Mutating a minibinder against a DUF1330 domain-containing protein

The surface covered by the binder lay along a helical stretch of the target, rich in alanine, and extended onto neighbouring strands and loops bearing arginine and tyrosine side chains. The target was a DUF1330 domain-containing protein from unclassified Paracoccaceae, and the binder was a helical minibinder of 64 residues. Nothing was measured at the bench, and every structure and outcome here is a computed prediction.

Target sequence: MSKVVCIVTYKEITDQAKLAAYAAMAPATVEKYGGQFLARGYPVALRESGQQERTVVGIWESIDVALQWYESPEYKECLEVLGDGALHDIKFLDHI

Starting binder sequence: SDEEIEKEIKEIQRELNRLADEAVDLYWELMKSGNYEEAAEVLSTIISVLAEVNKAIKRIRASL

The predicted pose of the binder on its target:
Amino acid sequence: MSKVVCIVTYKEITDQAKLAAYAAMAPATVEKYGGQFLARGYPVALRESGQQERTVVGIWESIDVALQWYESPEYKECLEVLGDGALHDIKFLDHI
Amino acid sequence: SDEEIEKEIKEIQRELNRLADEAVDLYWELMKSGNYEEAAEVLSTIISVLAEVNKAIKRIRASL
């Protein structure tokens, strides 16, 4: 199976404390399930319709492994901590 | 005016987002270097500060 890239953008941040608590917990779950971070933070440059939105890019060995992480009890706890603190946009793409 | 107050609130929230991002980056730098107690303190402090500012903003908006 091909590797998968996960791209997360944060469309709305309404509770920065919840987001910070989430951000401290979530990386460990990614690593536990075999994910690796490629980039994270705010854009250093924008073009066209680019938005100044916090963005995280990770890579996984397969979609099966990536979804195993996303649906894991550990990551679900992270989503509960995040609550309504931010609106996620999460996409998984095949790595080329 | 209420419009001016809301504009100032939105600017403050943008700055809080960037501060939170920097504090989480510091947290991970401390974790990477093995400074676990310092990392926990930074995270606890920034979460507490952000929560208090959010509470104050909610009270102000409720009065508009």

Each variant was made from the best design so far, called the reference, and compared with it. Mutations always refer to the binder, and target residues are marked as such.

Variant 1. Q13E+N17W+V24I changed three positions in helix 1. The old residues had no assignable contacts, because the starting design could not be placed reliably on the target. The variant was a far better predicted binder and became the reference. W17 packed against target L19, A20, A23, Y42 and R54, both W17 and E13 hydrogen-bonded to target Q16, and I24 rested on target A23 and A24. The broad indole ring probably supplied an anchor that asparagine could not, although the three mutations were not tested separately.

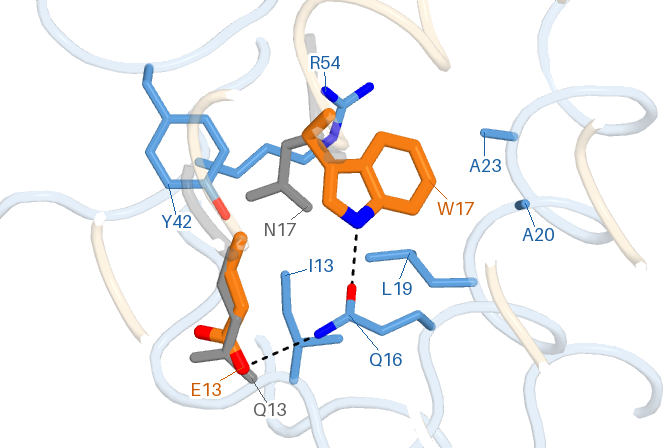
N17W and Q13E near target Q16, L19, A20, A23, Y42 and R54, with the old binder laid onto the new pose, old side chains in gray, new ones in orange and target residues in blue. Each close-up shows one of several predicted models, with close polar atoms joined by dashes; the text follows the consensus of the predictions, so the two can differ.

Variant 2. S44R+A62E put charges at two helix 2 positions, neither of which had a consistent contact with the target. Predicted affinity was higher, and both mutations were carried forward. R44 and E62 made no lasting contact either, so the interface did not explain the gain.

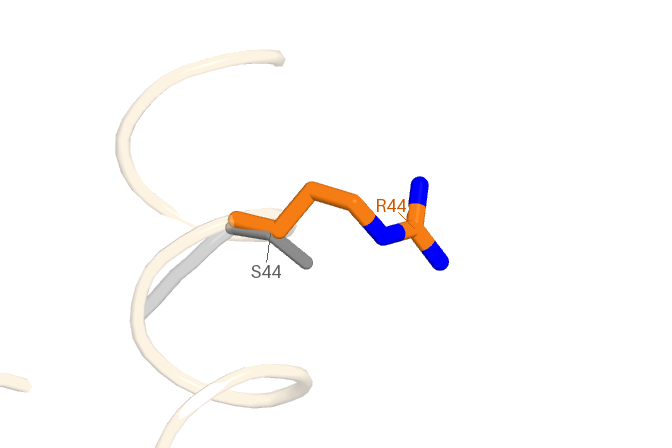
S44R, with no target residue near enough to be drawn.

Variant 3. D21Y+I24Y placed two tyrosines in helix 1. D21 had formed salt bridges with target R40 and R54, while I24 had covered target A23 and A24. This variant ranked far lower, and the reference stood. No dependable binding arrangement emerged. Losing the negative charge beside two arginines, crowding the interface with large rings, or both could have been responsible.

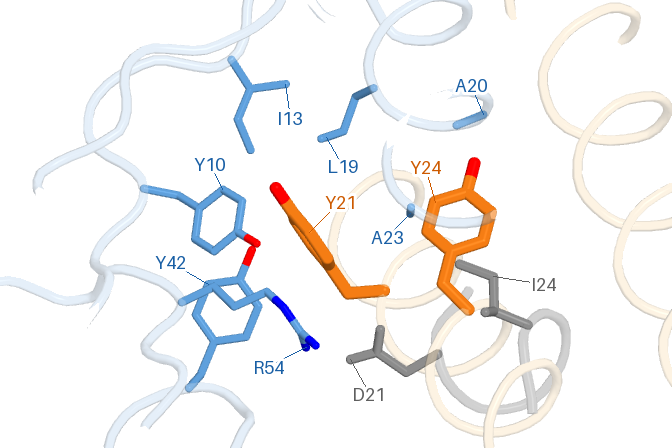
D21Y+I24Y, shown with target Y10, I13, L19, A20, A23, Y42 and R54.

Variant 4. L50A shortened a helix 2 side chain that had lain against target Q16 and A20. The design was predicted to bind much more tightly and took over as the reference. A50 touched target Q16 and A17. Elsewhere, binder L16 gained contact with target Q16 and binder N54 gained a hydrogen bond to target D15, while binder L43 lost its packing against target A24. The smaller side chain probably let helix 2 settle closer to the start of the target helix.

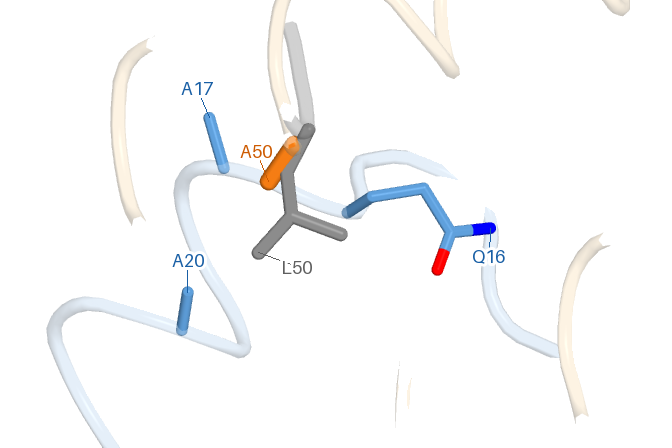
L50A beside target Q16, A17 and A20.

Variant 5. E13Q+I24E+A50L restored two starting residues and introduced an acid at position 24. In the reference, E13 hydrogen-bonded to target Q16, I24 contacted target A23 and A24, and A50 met target Q16 and A17. Predicted affinity was far lower, and the mutations were dropped. The binder had no reliable placement. L50 had been compatible with a defined complex earlier, so it was unlikely to be the whole cause; a carboxylate facing nonpolar alanines was a plausible further cost.

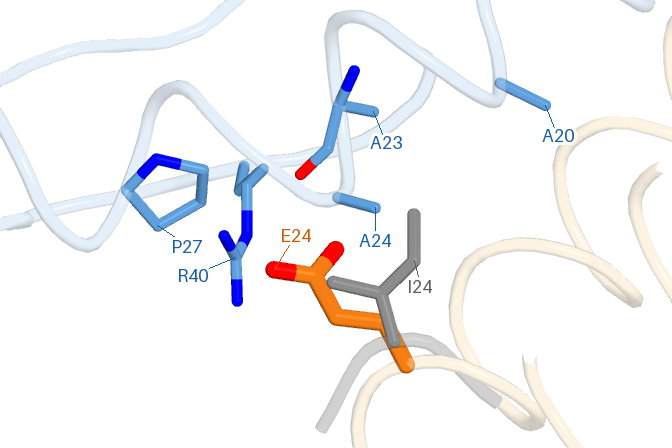
I24E with target A20, A23, A24, P27 and R40.

Variant 6. E13R reversed the charge of a helix 1 residue that had hydrogen-bonded to target Q16. The result was a much poorer predicted binder and was not kept. This single mutation was enough to leave the binding geometry uncertain. Arginine is longer than glutamate and its side chain donates hydrogen bonds where glutamate accepts them, so it probably could not engage target Q16 in the same way.

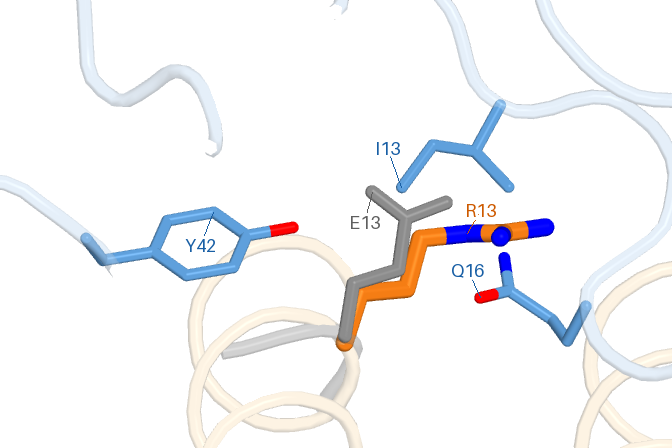
E13R laid onto the earlier design's pose, with target I13, Q16 and Y42.

Variant 7. R14F+D21N removed two charges from helix 1. R14 had leaned on target Y42 and Q52, and D21 had paired with target R40 and R54. The variant was predicted to bind far worse, leaving the reference in place. Its contacts could not be assigned with confidence. Asparagine keeps roughly the shape of aspartate but cannot form salt bridges, which suggested a need for charge, though R14F may also have contributed.

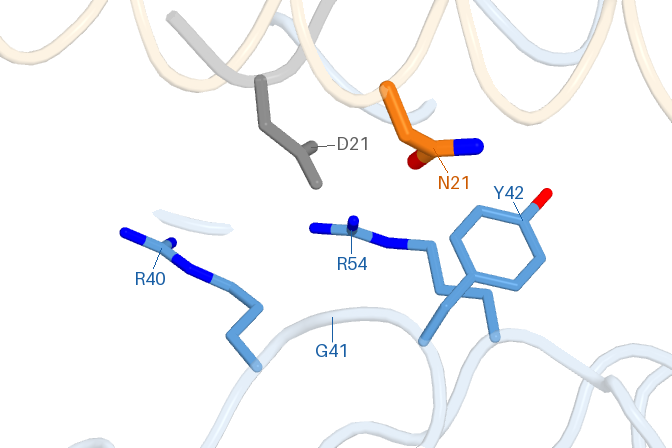
D21N near target R40, G41, Y42 and R54.

Variant 8. D21E added one methylene to the acid that had bridged target R40 and R54. It ranked far lower and was set aside. E21 still packed against target R40 and kept the salt bridge to target R54, but the bridge to target R40 was gone. Charge alone therefore seemed insufficient: the shorter aspartate apparently held its carboxylate where both arginines could reach it.

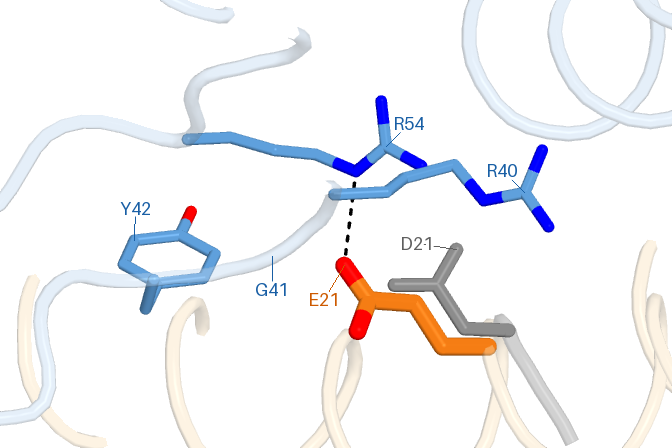
D21E alongside target R40, G41, Y42 and R54.

Variant 9. W17V put a small branched residue in place of the helix 1 tryptophan, which had hydrogen-bonded to target Q16 and spanned target L19, A20, A23, Y42 and R54. The design was predicted to bind much more weakly, so W17 stayed. V17 touched target I13, L19, Y42 and R54, but lacked the hydrogen bond and the contacts with both alanines. Binder E13 also lost its bond to target Q16, D21 its salt bridge to target R40, and W28 its contact with target A28. New packing of binder R18, I24 and L43 against target Y42, A20 and A24, respectively, did not compensate. The spread of these changes suggested that tryptophan helped position the whole binder.

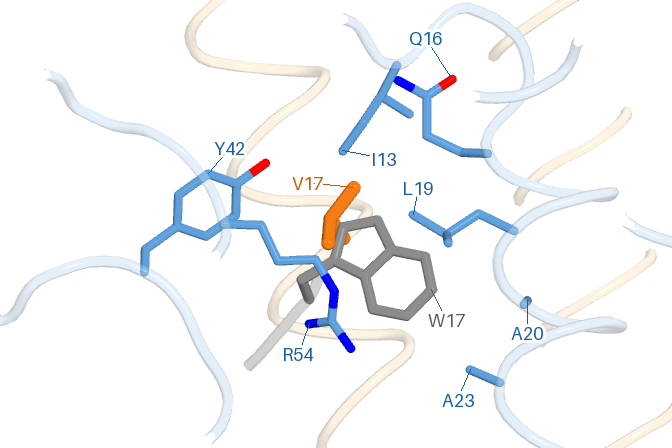
W17V among target I13, Q16, L19, A20, A23, Y42 and R54.

Variant 10. W17L+D21Q replaced both the ring lying between the target helix and target Y42 and the acid paired with target R40 and R54. Predicted affinity fell far below that of the reference, and neither mutation was retained. No well-defined complex was obtained. Leucine offers less surface than tryptophan and no side-chain hydrogen bond, while glutamine lacks the charge, so either change could have accounted for the loss.

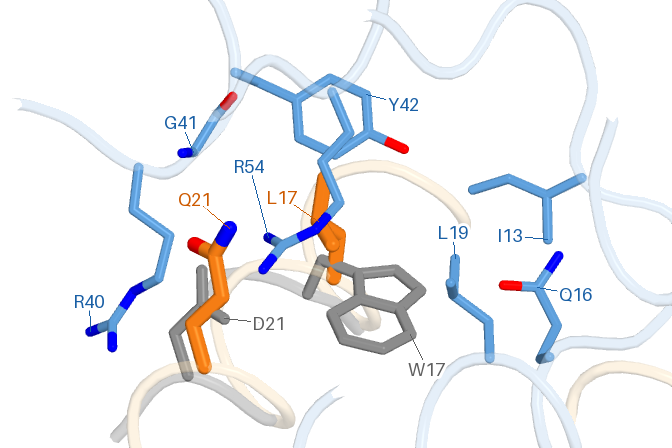
W17L+D21Q laid onto the earlier design's pose, with target I13, Q16, L19, R40, Y42 and R54.

Variant 11. N54H altered a helix 2 residue that had touched target D15 and Q16, hydrogen-bonding to the former and to the backbone of the latter. The variant was a poorer predicted binder and was not adopted. H54 still touched both residues but made neither hydrogen bond, and binder A50 lost contact with target A17. The bulkier ring probably could not reproduce the bonding geometry of the amide.

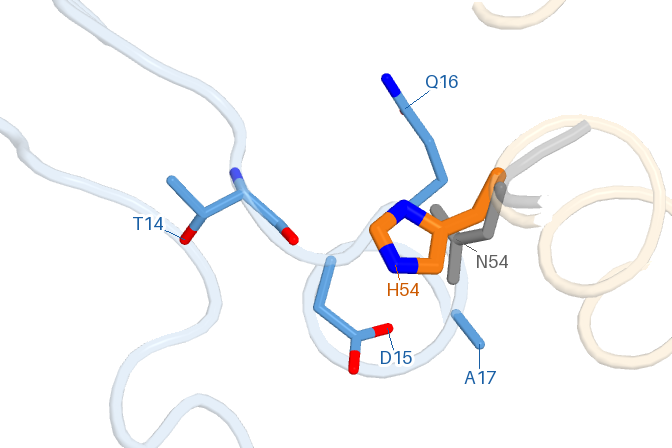
N54H next to target T14, D15, Q16 and A17.

Variant 12. W17N+M31R returned position 17 to its starting residue and added a charge late in helix 1. W17 had made broad contact around target Q16, L19 and Y42, whereas M31 had no regular partner on the target. The pair ranked far lower and was discarded. The binder's position became uncertain. Given variant 9, removal of the indole was the likelier cause, although M31R was not tested alone.

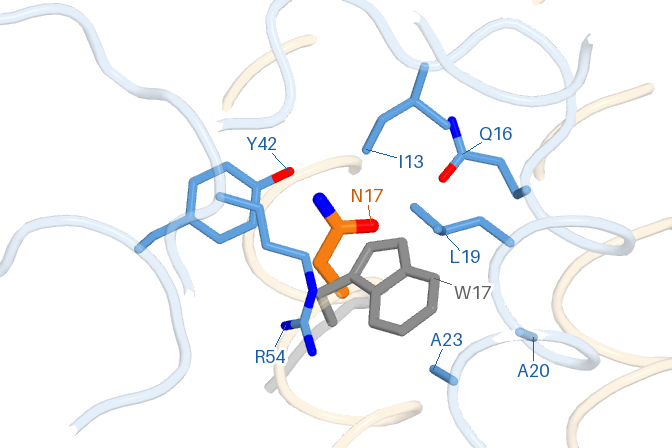
W17N laid onto the earlier design's pose, with target Q16, L19, A20, A23, Y42 and R54.

Variant 13. D21Y+L43A changed one residue in each helix. D21 had engaged target R40 and R54, while L43 only grazed target A24. The design was predicted to bind far worse, and the reference was unchanged. The modelled complex was too uncertain to interpret. D21Y was shared with variant 3, which pointed to the missing carboxylate or the added ring, though L43A might also have weakened the binder's own fold.

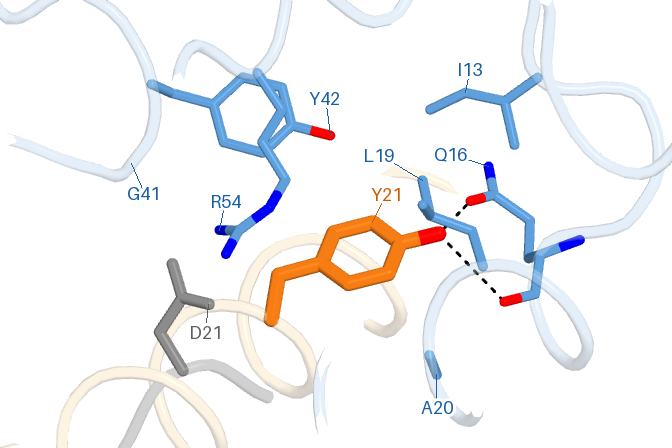
D21Y shown with target Q16, L19, A20, G41, Y42 and R54.

Variant 14. W17L+A50V+N54S changed three residues around target Q16. W17 had hydrogen-bonded to it, A50 had packed against it and target A17, and N54 had bonded to its backbone and to target D15. A much poorer predicted binder resulted, and nothing was carried forward. It found no trustworthy orientation on the target. Lost indole contacts, crowding by valine and the shorter reach of serine were all possible reasons.

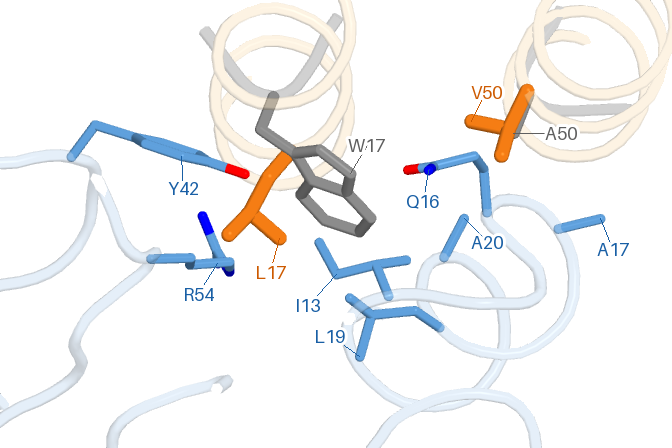
W17L and A50V laid onto the earlier design's pose, with target Q16, A17, L19, A20, Y42 and R54.

Variant 15. W17L+W28F replaced both tryptophans of helix 1. W17 had linked the target helix with target Y42 and R54, while W28 had touched target A28 and hydrogen-bonded to the backbone of target A24. Predicted affinity was much lower, so both tryptophans were kept. No contacts could be read reliably. Neither new side chain can donate a hydrogen bond as indole does, which may have mattered, but the cost of W28F itself remained unknown.

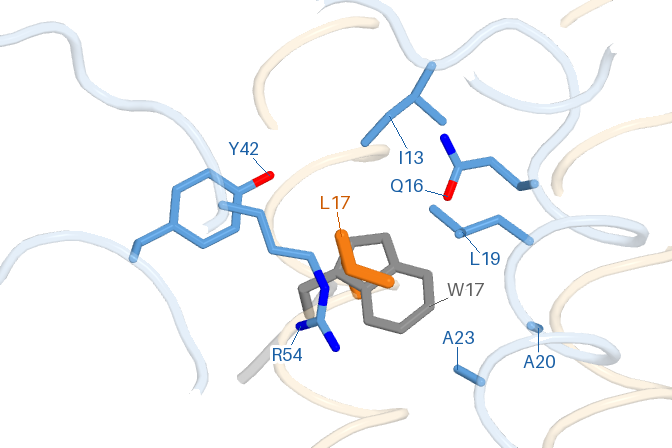
W17L with target I13, Q16, L19, A20, A23, Y42 and R54.

Variant 16. R14F+K32A+A51Y involved both helices. R14 had contacted target Y42 and Q52, K32 had formed a salt bridge with target E31, and A51 had just brushed target A17. The variant was predicted to bind far more weakly and was dropped. Its placement on the target was unresolved. R14F recurred from variant 7, again with other mutations, and the removed salt bridge or a bulky tyrosine near target A17 could equally have contributed.

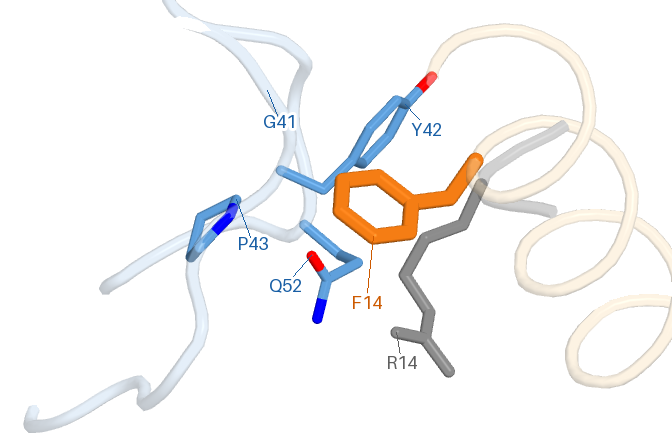
R14F laid onto the earlier design's pose, with target G41, Y42, P43 and Q52.

The best design overall was variant 4, which carried Q13E+N17W+V24I+S44R+L50A+A62E. It ranked far higher than the starting design, and its interface was predicted with confidence.

Final binder sequence: SDEEIEKEIKEIERELWRLADEAIDLYWELMKSGNYEEAAEVLRTIISVAAEVNKAIKRIRESL

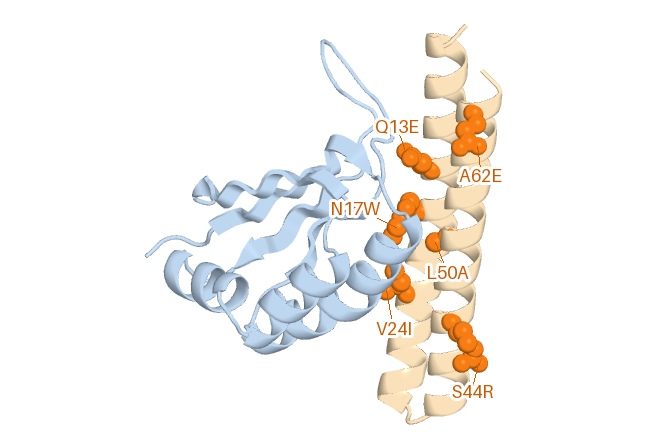
The whole final complex, with the target in pale blue, the binder in pale orange and side chains that differ from the start as orange spheres.

On helix 1 of the binder, the predictions favored tryptophan at position 17, covering the patch between the target helix and target Y42 while bonding to target Q16. They also favored aspartate at 21, reaching both target R40 and R54, and glutamate over arginine at 13. On helix 2, they favored a small alanine at 50 and a hydrogen-bonding asparagine at 54, facing target D15 to A17. Single mutations supported each of these preferences.

The evidence was less direct for nonpolar binder I24 over the target alanines and for binder R14, W28 and K32, which changed only in combination. Binder L16, D25 and I47 contacted target Q16, R40 and A21, respectively, but were never varied. The predictions argued against shrinking binder position 17, lengthening or neutralizing the acid at 21, placing arginine at 13, and adding bulk at 50 or 54.